# Tuning a nanobody against a methyltransferase DNA-binding domain

How does a binder hold a surface where acidic side chains lie among hydrophobic ones? It has to cover the greasy parts without cutting the charges off from water and leaving them unpaired. That is the problem posed by this target, a methylated-DNA-[protein]-cysteine S-methyltransferase DNA binding domain-containing protein from Actinomycetota.

Target sequence: MKKPPPSPRSDDRRFHDLVAVLLSVPEGTVVTYGDVARDAGHPRQSRLVGRVLSQWSEDLDLPWWRVVNASGRLVPGHEVEQARLLAAEGVACRDGRVVRGRRGGG

Starting binder, a 118-residue nanobody: EVQLVESGGGLVQPGGSLRLSCAASGFFLEYRRMSWVRQAPGKGLEWIGRINFGGITSYNPSLKSLVTISRDNSKNTLYLQMNSLRAEDTATYYCAREKLAKRAYDYWGQGTTVTVSS

The two are predicted to dock like this:
Amino acid sequence: MKKPPPSPRSDDRRFHDLVAVLLSVPEGTVVTYGDVARDAGHPRQSRLVGRVLSQWSEDLDLPWWRVVNASGRLVPGHEVEQARLLAAEGVACRDGRVVRGRRGGG
Amino acid sequence: EVQLVESGGGLVQPGGSLRLSCAASGFFLEYRRMSWVRQAPGKGLEWIGRINFGGITSYNPSLKSLVTISRDNSKNTLYLQMNSLRAEDTATYYCAREKLAKRAYDYWGQGTTVTVSS
Repeated sequence: MKKPPPSPRSDDRRFHDLVAVLLSVPEGTVVTYGDVARDAGHPRQSRLVGRVLSQWSEDLDLPWWRVVNASGRLVPGHEVEQARLLAAEGVACRDGRVVRGRRGGG
Repeated sequence: EVQLVESGGGLVQPGGSLRLSCAASGFFLEYRRMSWVRQAPGKGLEWIGRINFGGITSYNPSLKSLVTISRDNSKNTLYLQMNSLRAEDTATYYCAREKLAKRAYDYWGQGTTVTVSS
């Protein structure tokens, strides 16, 4: 039953870059999948951001709740948990979407 | 199953040096924020420092000149190098995995005891 953790894909630059950006998203900041992809230097890879989040959030403690789609929609099937986590950071949600408020950036 | 196992503690003379290890299993140290924390007898917890993604370290300012945190990703092992040890450094030393939600630690090791005495 002893299983090593999944290896990080250390020779996969895209995975590394996306994880680095995700881990840098501050508390109380909401970003889109496209924002993460662009900030990581891979602007056409927003679908890969979603895959990384779905596959690796638990193991790598990714701040998945801080990521929404371009229209501000929460993650399908996880809306209650996501809204609760965002509310604890001062970000309001309504009807499965982030309400206008604090956003990432300087 | 996540496990953290500290080792390398023991008796050391004042002025000496010691390197503690924290072997991790069940997750990748490389992608997690990890802290070293100590507890002297009869005292509260004292944060020593952390290492995060990319190997960036930060330290308790009062200990910064005495400690260095590093890791070996190929061995999934975290290290704490301590120098110029004094009696006040006698403590149980823990490594702990940070959890971003709730700003807490979700796993602790059992600790390794360092005694600085002549």

All structures and binding effects described here are computed, not measured. Residues are numbered sequentially along each chain, without an antibody numbering scheme.

At the start, the binder's CDR1 loop lies against target P8, L60 and D61, CDR2 meets the helix bearing H16, V19 and L23, and CDR3 reaches E27, D61, P63 and W65. Each step makes one mutation in the incumbent, the best design so far, and is judged against it.

1. K102L replaces a CDR3 lysine that has no lasting contact with the target. Does the variant lose affinity? No, it is predicted to gain affinity, and it becomes the incumbent. The leucine finds no steady partner either, but binder F28 now rests on target P4, and binder R32 hydrogen-bonds to the backbone of target E58. The benefit may be indirect, perhaps through the way the loop sits.

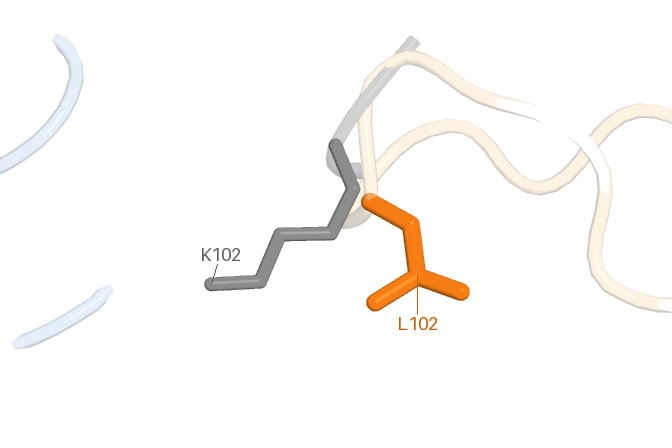
K102L, with the old side chain gray and the new one orange; target residues, blue in the close-ups, are too distant to appear here. Each close-up shows one of several predicted models, with close polar atoms joined by dashes; some don't hold up in repeat predictions, and the text doesn't count them.

2. R103H changes a CDR3 arginine that forms a salt bridge with target E27 and a hydrogen bond to the backbone of A88. Which direction does predicted affinity move? Downward, so the arginine stays. Histidine touches E27 but makes neither bond, probably because it is shorter and mostly uncharged.

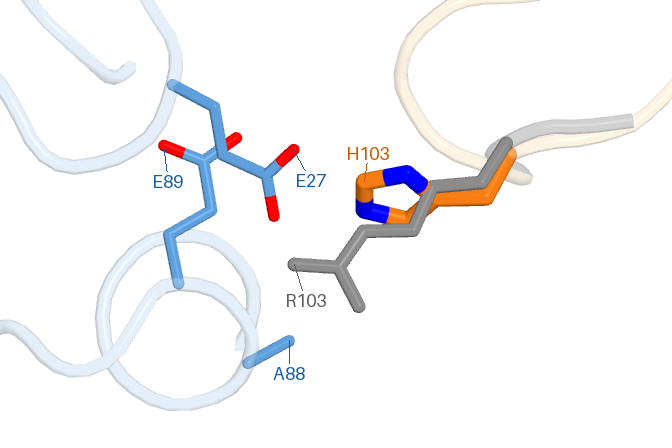
R103H with target E27, A88 and E89.

3. K99N removes the CDR3 lysine that pairs with target D61. Does this weaken or strengthen the association? It weakens it greatly in the prediction, and the variant has no reliable placement on the target. A short, neutral amide presumably cannot stand in for a long side chain that carries a positive charge to the aspartate.

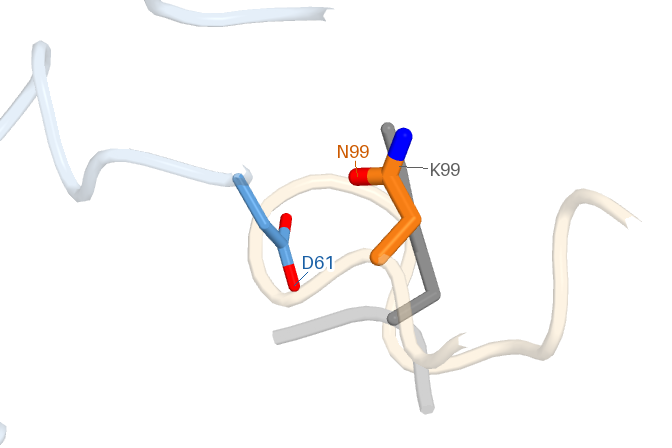
K99N beside target D61.

4. N52R puts arginine at a CDR2 position with no steady target partner. What happens to binding? It likely goes up, and N52R joins K102L in the incumbent. The arginine makes no lasting contact itself. Binder Y31 gains packing on target V19, while binder F28 leaves target P4 and P5 and binder R32 loses its hydrogen bond to target E58. These mixed changes do not clearly explain the gain.

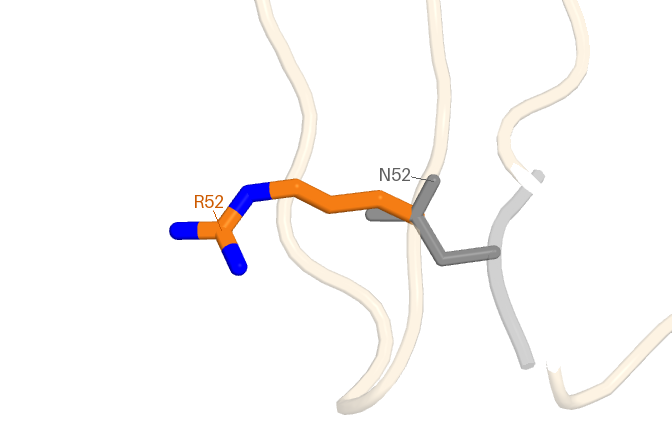
N52R, with no target residue near enough to show.

5. A101I enlarges a CDR3 alanine that sits against target W65. How does it look for binding? Poor; predicted binding deteriorates. Isoleucine keeps W65 and also reaches target L85, so touching more of the target is not always a benefit. Its branched bulk may crowd the site or strain the loop.

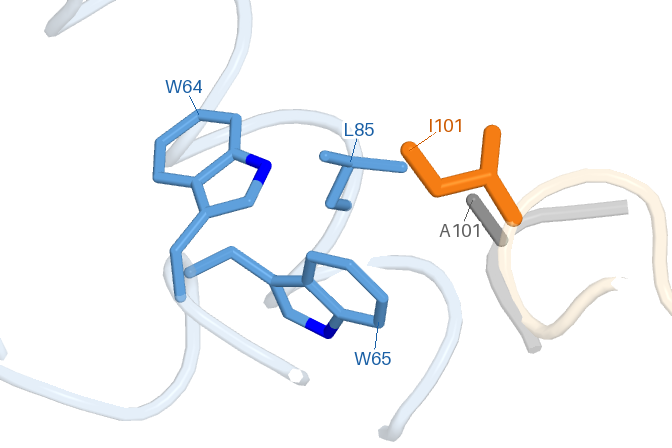
A101I with target W64, W65 and L85.

6. R32Y replaces the CDR1 arginine that lies along target L60 and D61 and forms a salt bridge with the latter. Does the variant lose affinity? Yes, the predicted loss is large, and no dependable bound arrangement emerges. Tyrosine offers a surface for packing but no positive charge, which suggests that the pairing with D61 matters.

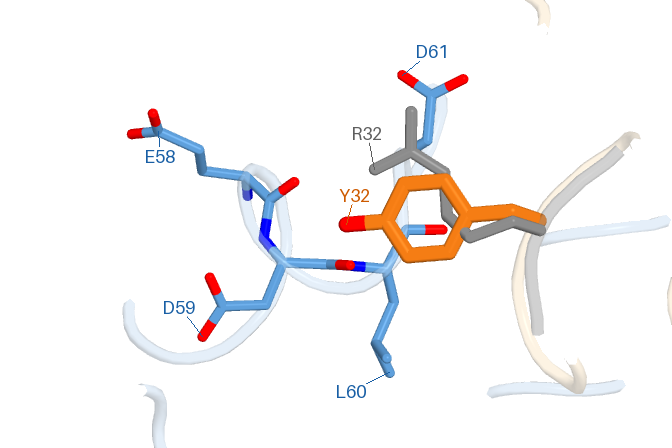
R32Y overlaid on the incumbent's pose, with target E58, D59, L60 and D61.

7. K99Y puts an aromatic ring in place of the binder lysine that bridges to target D61. Which way does affinity move? Sharply downward, by the prediction, leaving the binder's position uncertain. A small neutral residue and a large one have now fared alike here, pointing to a need for lysine's charge or its flexible reach.

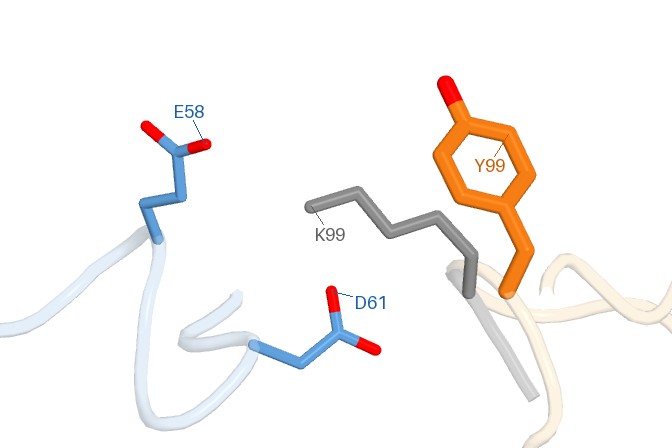
K99Y overlaid on the incumbent's pose, with target E58 and D61.

8. R32K keeps a positive charge where the binder's arginine touches target L60 and pairs with D61. Does it weaken or strengthen the association? It is computed to weaken it severely. Lysine touches D61 and hydrogen-bonds to the backbone of target D59, and binder Y31 adds a hydrogen bond to the backbone of target P8, but the salt bridge and L60 packing are gone. Charge alone seems insufficient without arginine's length and flat guanidinium group.

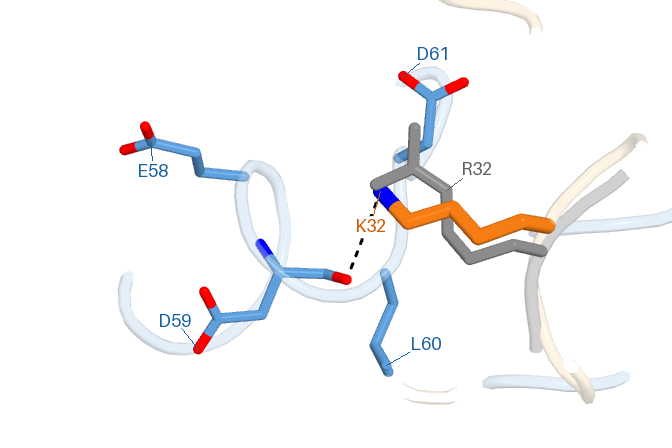
R32K with target E58, D59, L60 and D61.

9. M34I alters a CDR1 methionine that does not steadily engage the target. What happens to binding? It likely stays put, and the incumbent keeps methionine. Isoleucine is no more engaged, so one hydrophobic residue apparently serves as well as the other. Binder F28 loses its contact with target S7 at no evident cost.

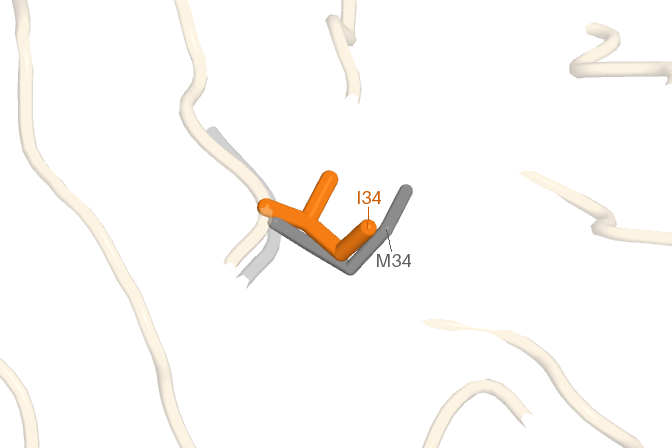
M34I, with no target residue close enough to draw.

10. Y31Q replaces the CDR1 tyrosine nestled among target P8, V19 and L60. How does this look for binding? Very poor; predicted binding falls steeply, and the complex cannot be modelled with confidence. Those target residues form a nonpolar patch, which a broad ring probably covers much better than a flexible, polar glutamine.

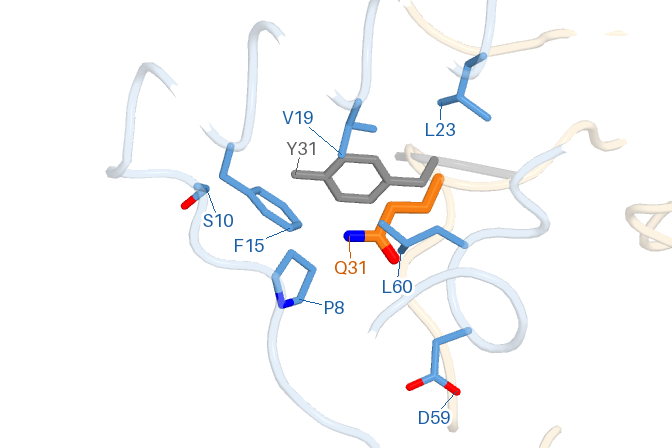
Y31Q overlaid on the incumbent's pose, with target residues including P8, V19 and L60.

11. A101V makes a modest enlargement of the binder alanine resting on target W65. Does the variant lose affinity? Yes, affinity is predicted to drop. Like isoleucine, valine contacts target W65 and L85, and here binder L100 also picks up target P63. Both replacements branch next to the backbone, so either their size or their branching may be unwelcome.

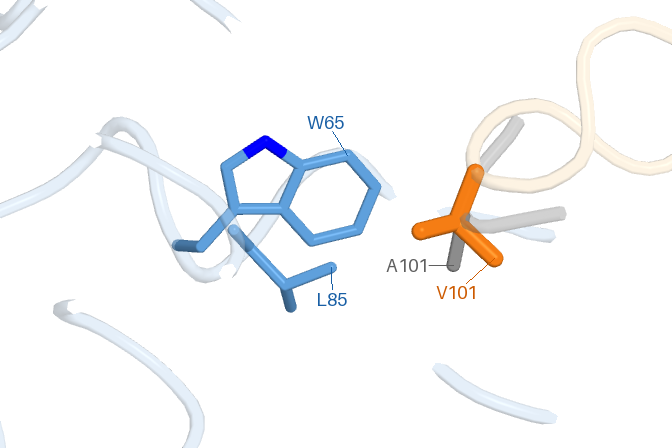
A101V with target W65 and L85.

12. R32N shortens and neutralizes the binder arginine that covers target L60 and bridges to D61. Where does the computed affinity go? Far downward. Asparagine makes only a hydrogen bond to the backbone of target D59. Together with the tyrosine and lysine variants, this suggests that the position depends on packing and charge pairing supplied by the same side chain.

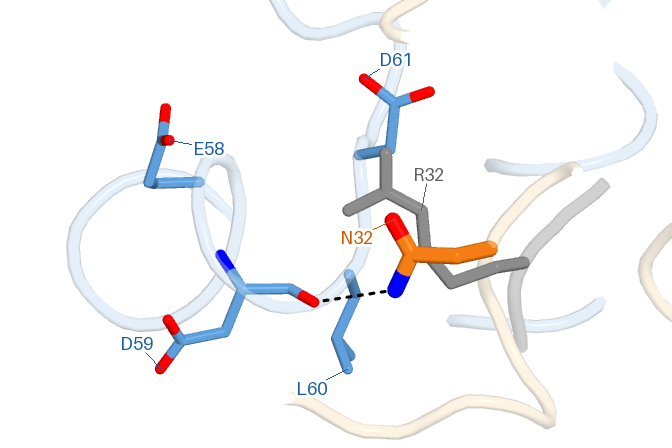
R32N with target E58, D59, L60 and D61.

13. F53Y adds a hydroxyl to the CDR2 ring that, in the incumbent, leans on target A20 and L23. Does it weaken or strengthen the association? Neither, as predicted, so phenylalanine remains. Tyrosine covers the same helical residues, while binder F28 trades target S7 for R9. The shared ring appears to do the work, with room for a hydroxyl at its edge.

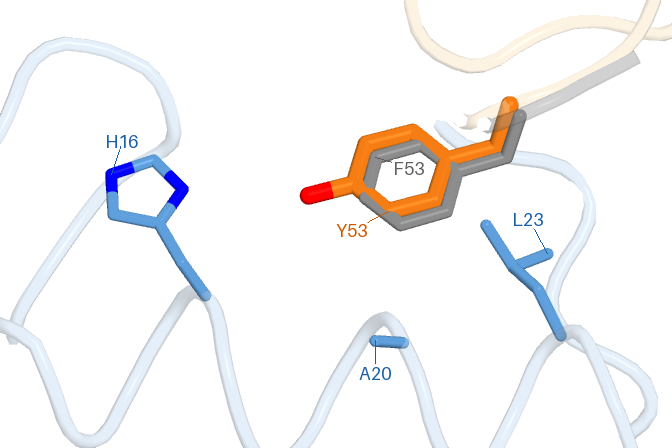
F53Y with target H16, A20 and L23.

14. F28I swaps the CDR1 ring lying on target S7 and P8 for an aliphatic side chain. What happens to binding? It likely holds level, and the incumbent stands. Isoleucine settles on P6 and S7 of the same target loop. Contacts at this position have wandered from step to step, suggesting an adaptable edge of the interface.

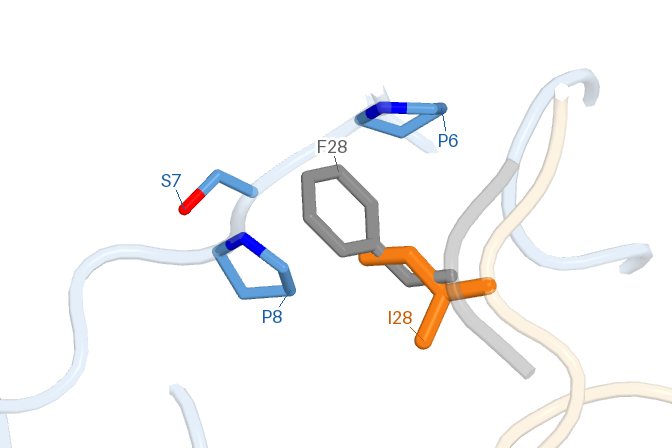
F28I with target P6, S7 and P8.

15. L100F enlarges a CDR3 leucine that packs against target D61 and W65 while its backbone hydrogen-bonds to D61. How does it look for binding? Poor, with a large predicted decline. The backbone bond survives, but the packing is lost and the binder shifts on the target. A rigid ring probably cannot fit where leucine does.

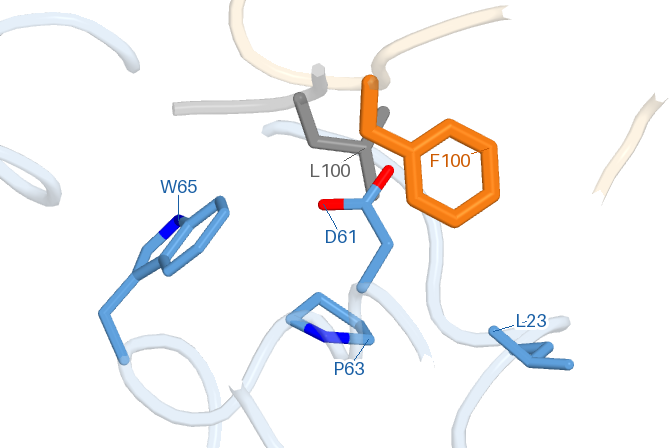
L100F with target L23, D61, P63 and W65.

16. Y31M offers a flexible hydrophobic chain in place of the binder tyrosine on target P8, V19 and L60. Does the variant lose affinity? Yes, a great deal, according to the prediction. Methionine keeps P8 and L60 and reaches target W56 and D59, but gives up V19; binder L100 gains target P63. Since glutamine also fares badly, the patch seems to want tyrosine's shape and not hydrophobicity alone.

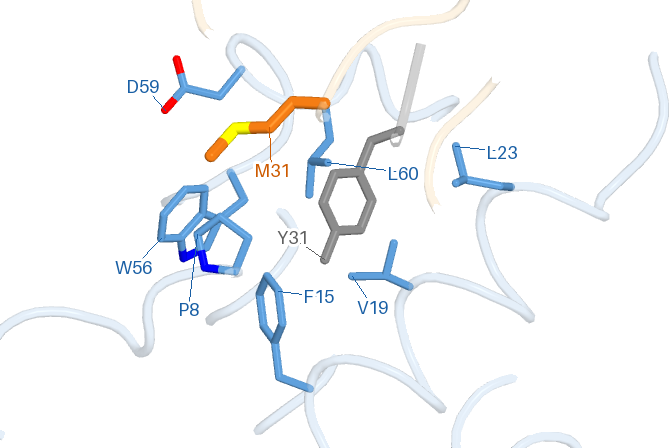
Y31M with target residues including P8, V19, W56, D59 and L60.

17. L100E puts a negative charge where the binder's leucine touches target W65 and D61 and bonds to D61 through its backbone. Which direction does predicted affinity move? Nowhere; it stays about level, and leucine is kept. Glutamate preserves the backbone bond and W65 packing. It sits close to the like charge of D61, and binder K99 loses its salt bridge there, but a new bridge from the glutamate to target R66 may offset those costs.

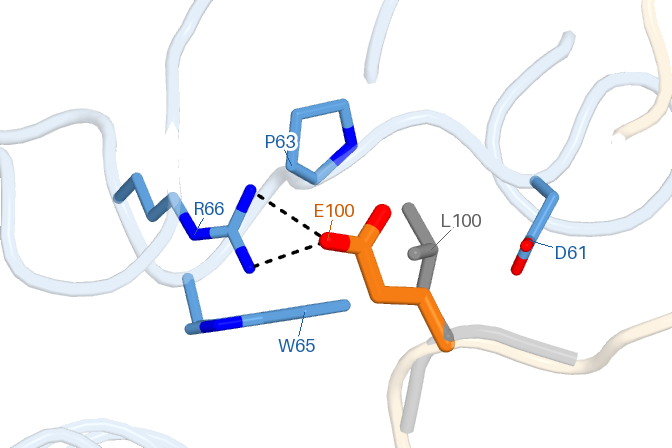
L100E with target D61, P63, W65 and R66.

The best design overall is K102L/N52R. It is predicted to bind far better than the start, with a confidently modelled interface, although neither new side chain steadily touches the target.

Final sequence: EVQLVESGGGLVQPGGSLRLSCAASGFFLEYRRMSWVRQAPGKGLEWIGRIRFGGITSYNPSLKSLVTISRDNSKNTLYLQMNSLRAEDTATYYCAREKLALRAYDYWGQGTTVTVSS

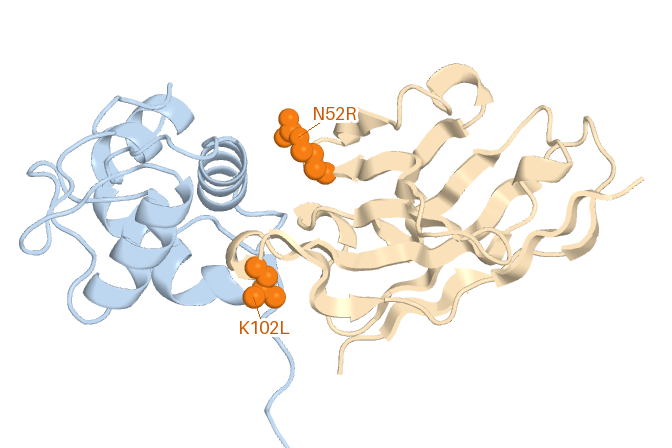
The whole final complex, with the target pale blue, the binder pale orange and the side chains that differ from the start as orange spheres.

What, then, does this target want? The predictions favor a binder organized around target D61, with arginine at binder position 32, lysine at 99 and a backbone hydrogen bond from 100. Around that center, they favor tyrosine at 31 for the target's P8, V19 and L60 patch, a small alanine at 101 against target W65, and arginine at 103 to pair with target E27. Leucine at 102 and arginine at 52 are preferred too, for reasons the contacts leave open.

There is predicted latitude elsewhere in the binder: phenylalanine or tyrosine at 53, phenylalanine or isoleucine at 28, methionine or isoleucine at 34, and leucine or glutamate at 100, both of which keep contact with target W65. The predictions argue against neutral replacements for binder R32, K99 or R103, against even lysine at 32, against giving up the ring at 31, and against phenylalanine at 100 or branched bulk at 101.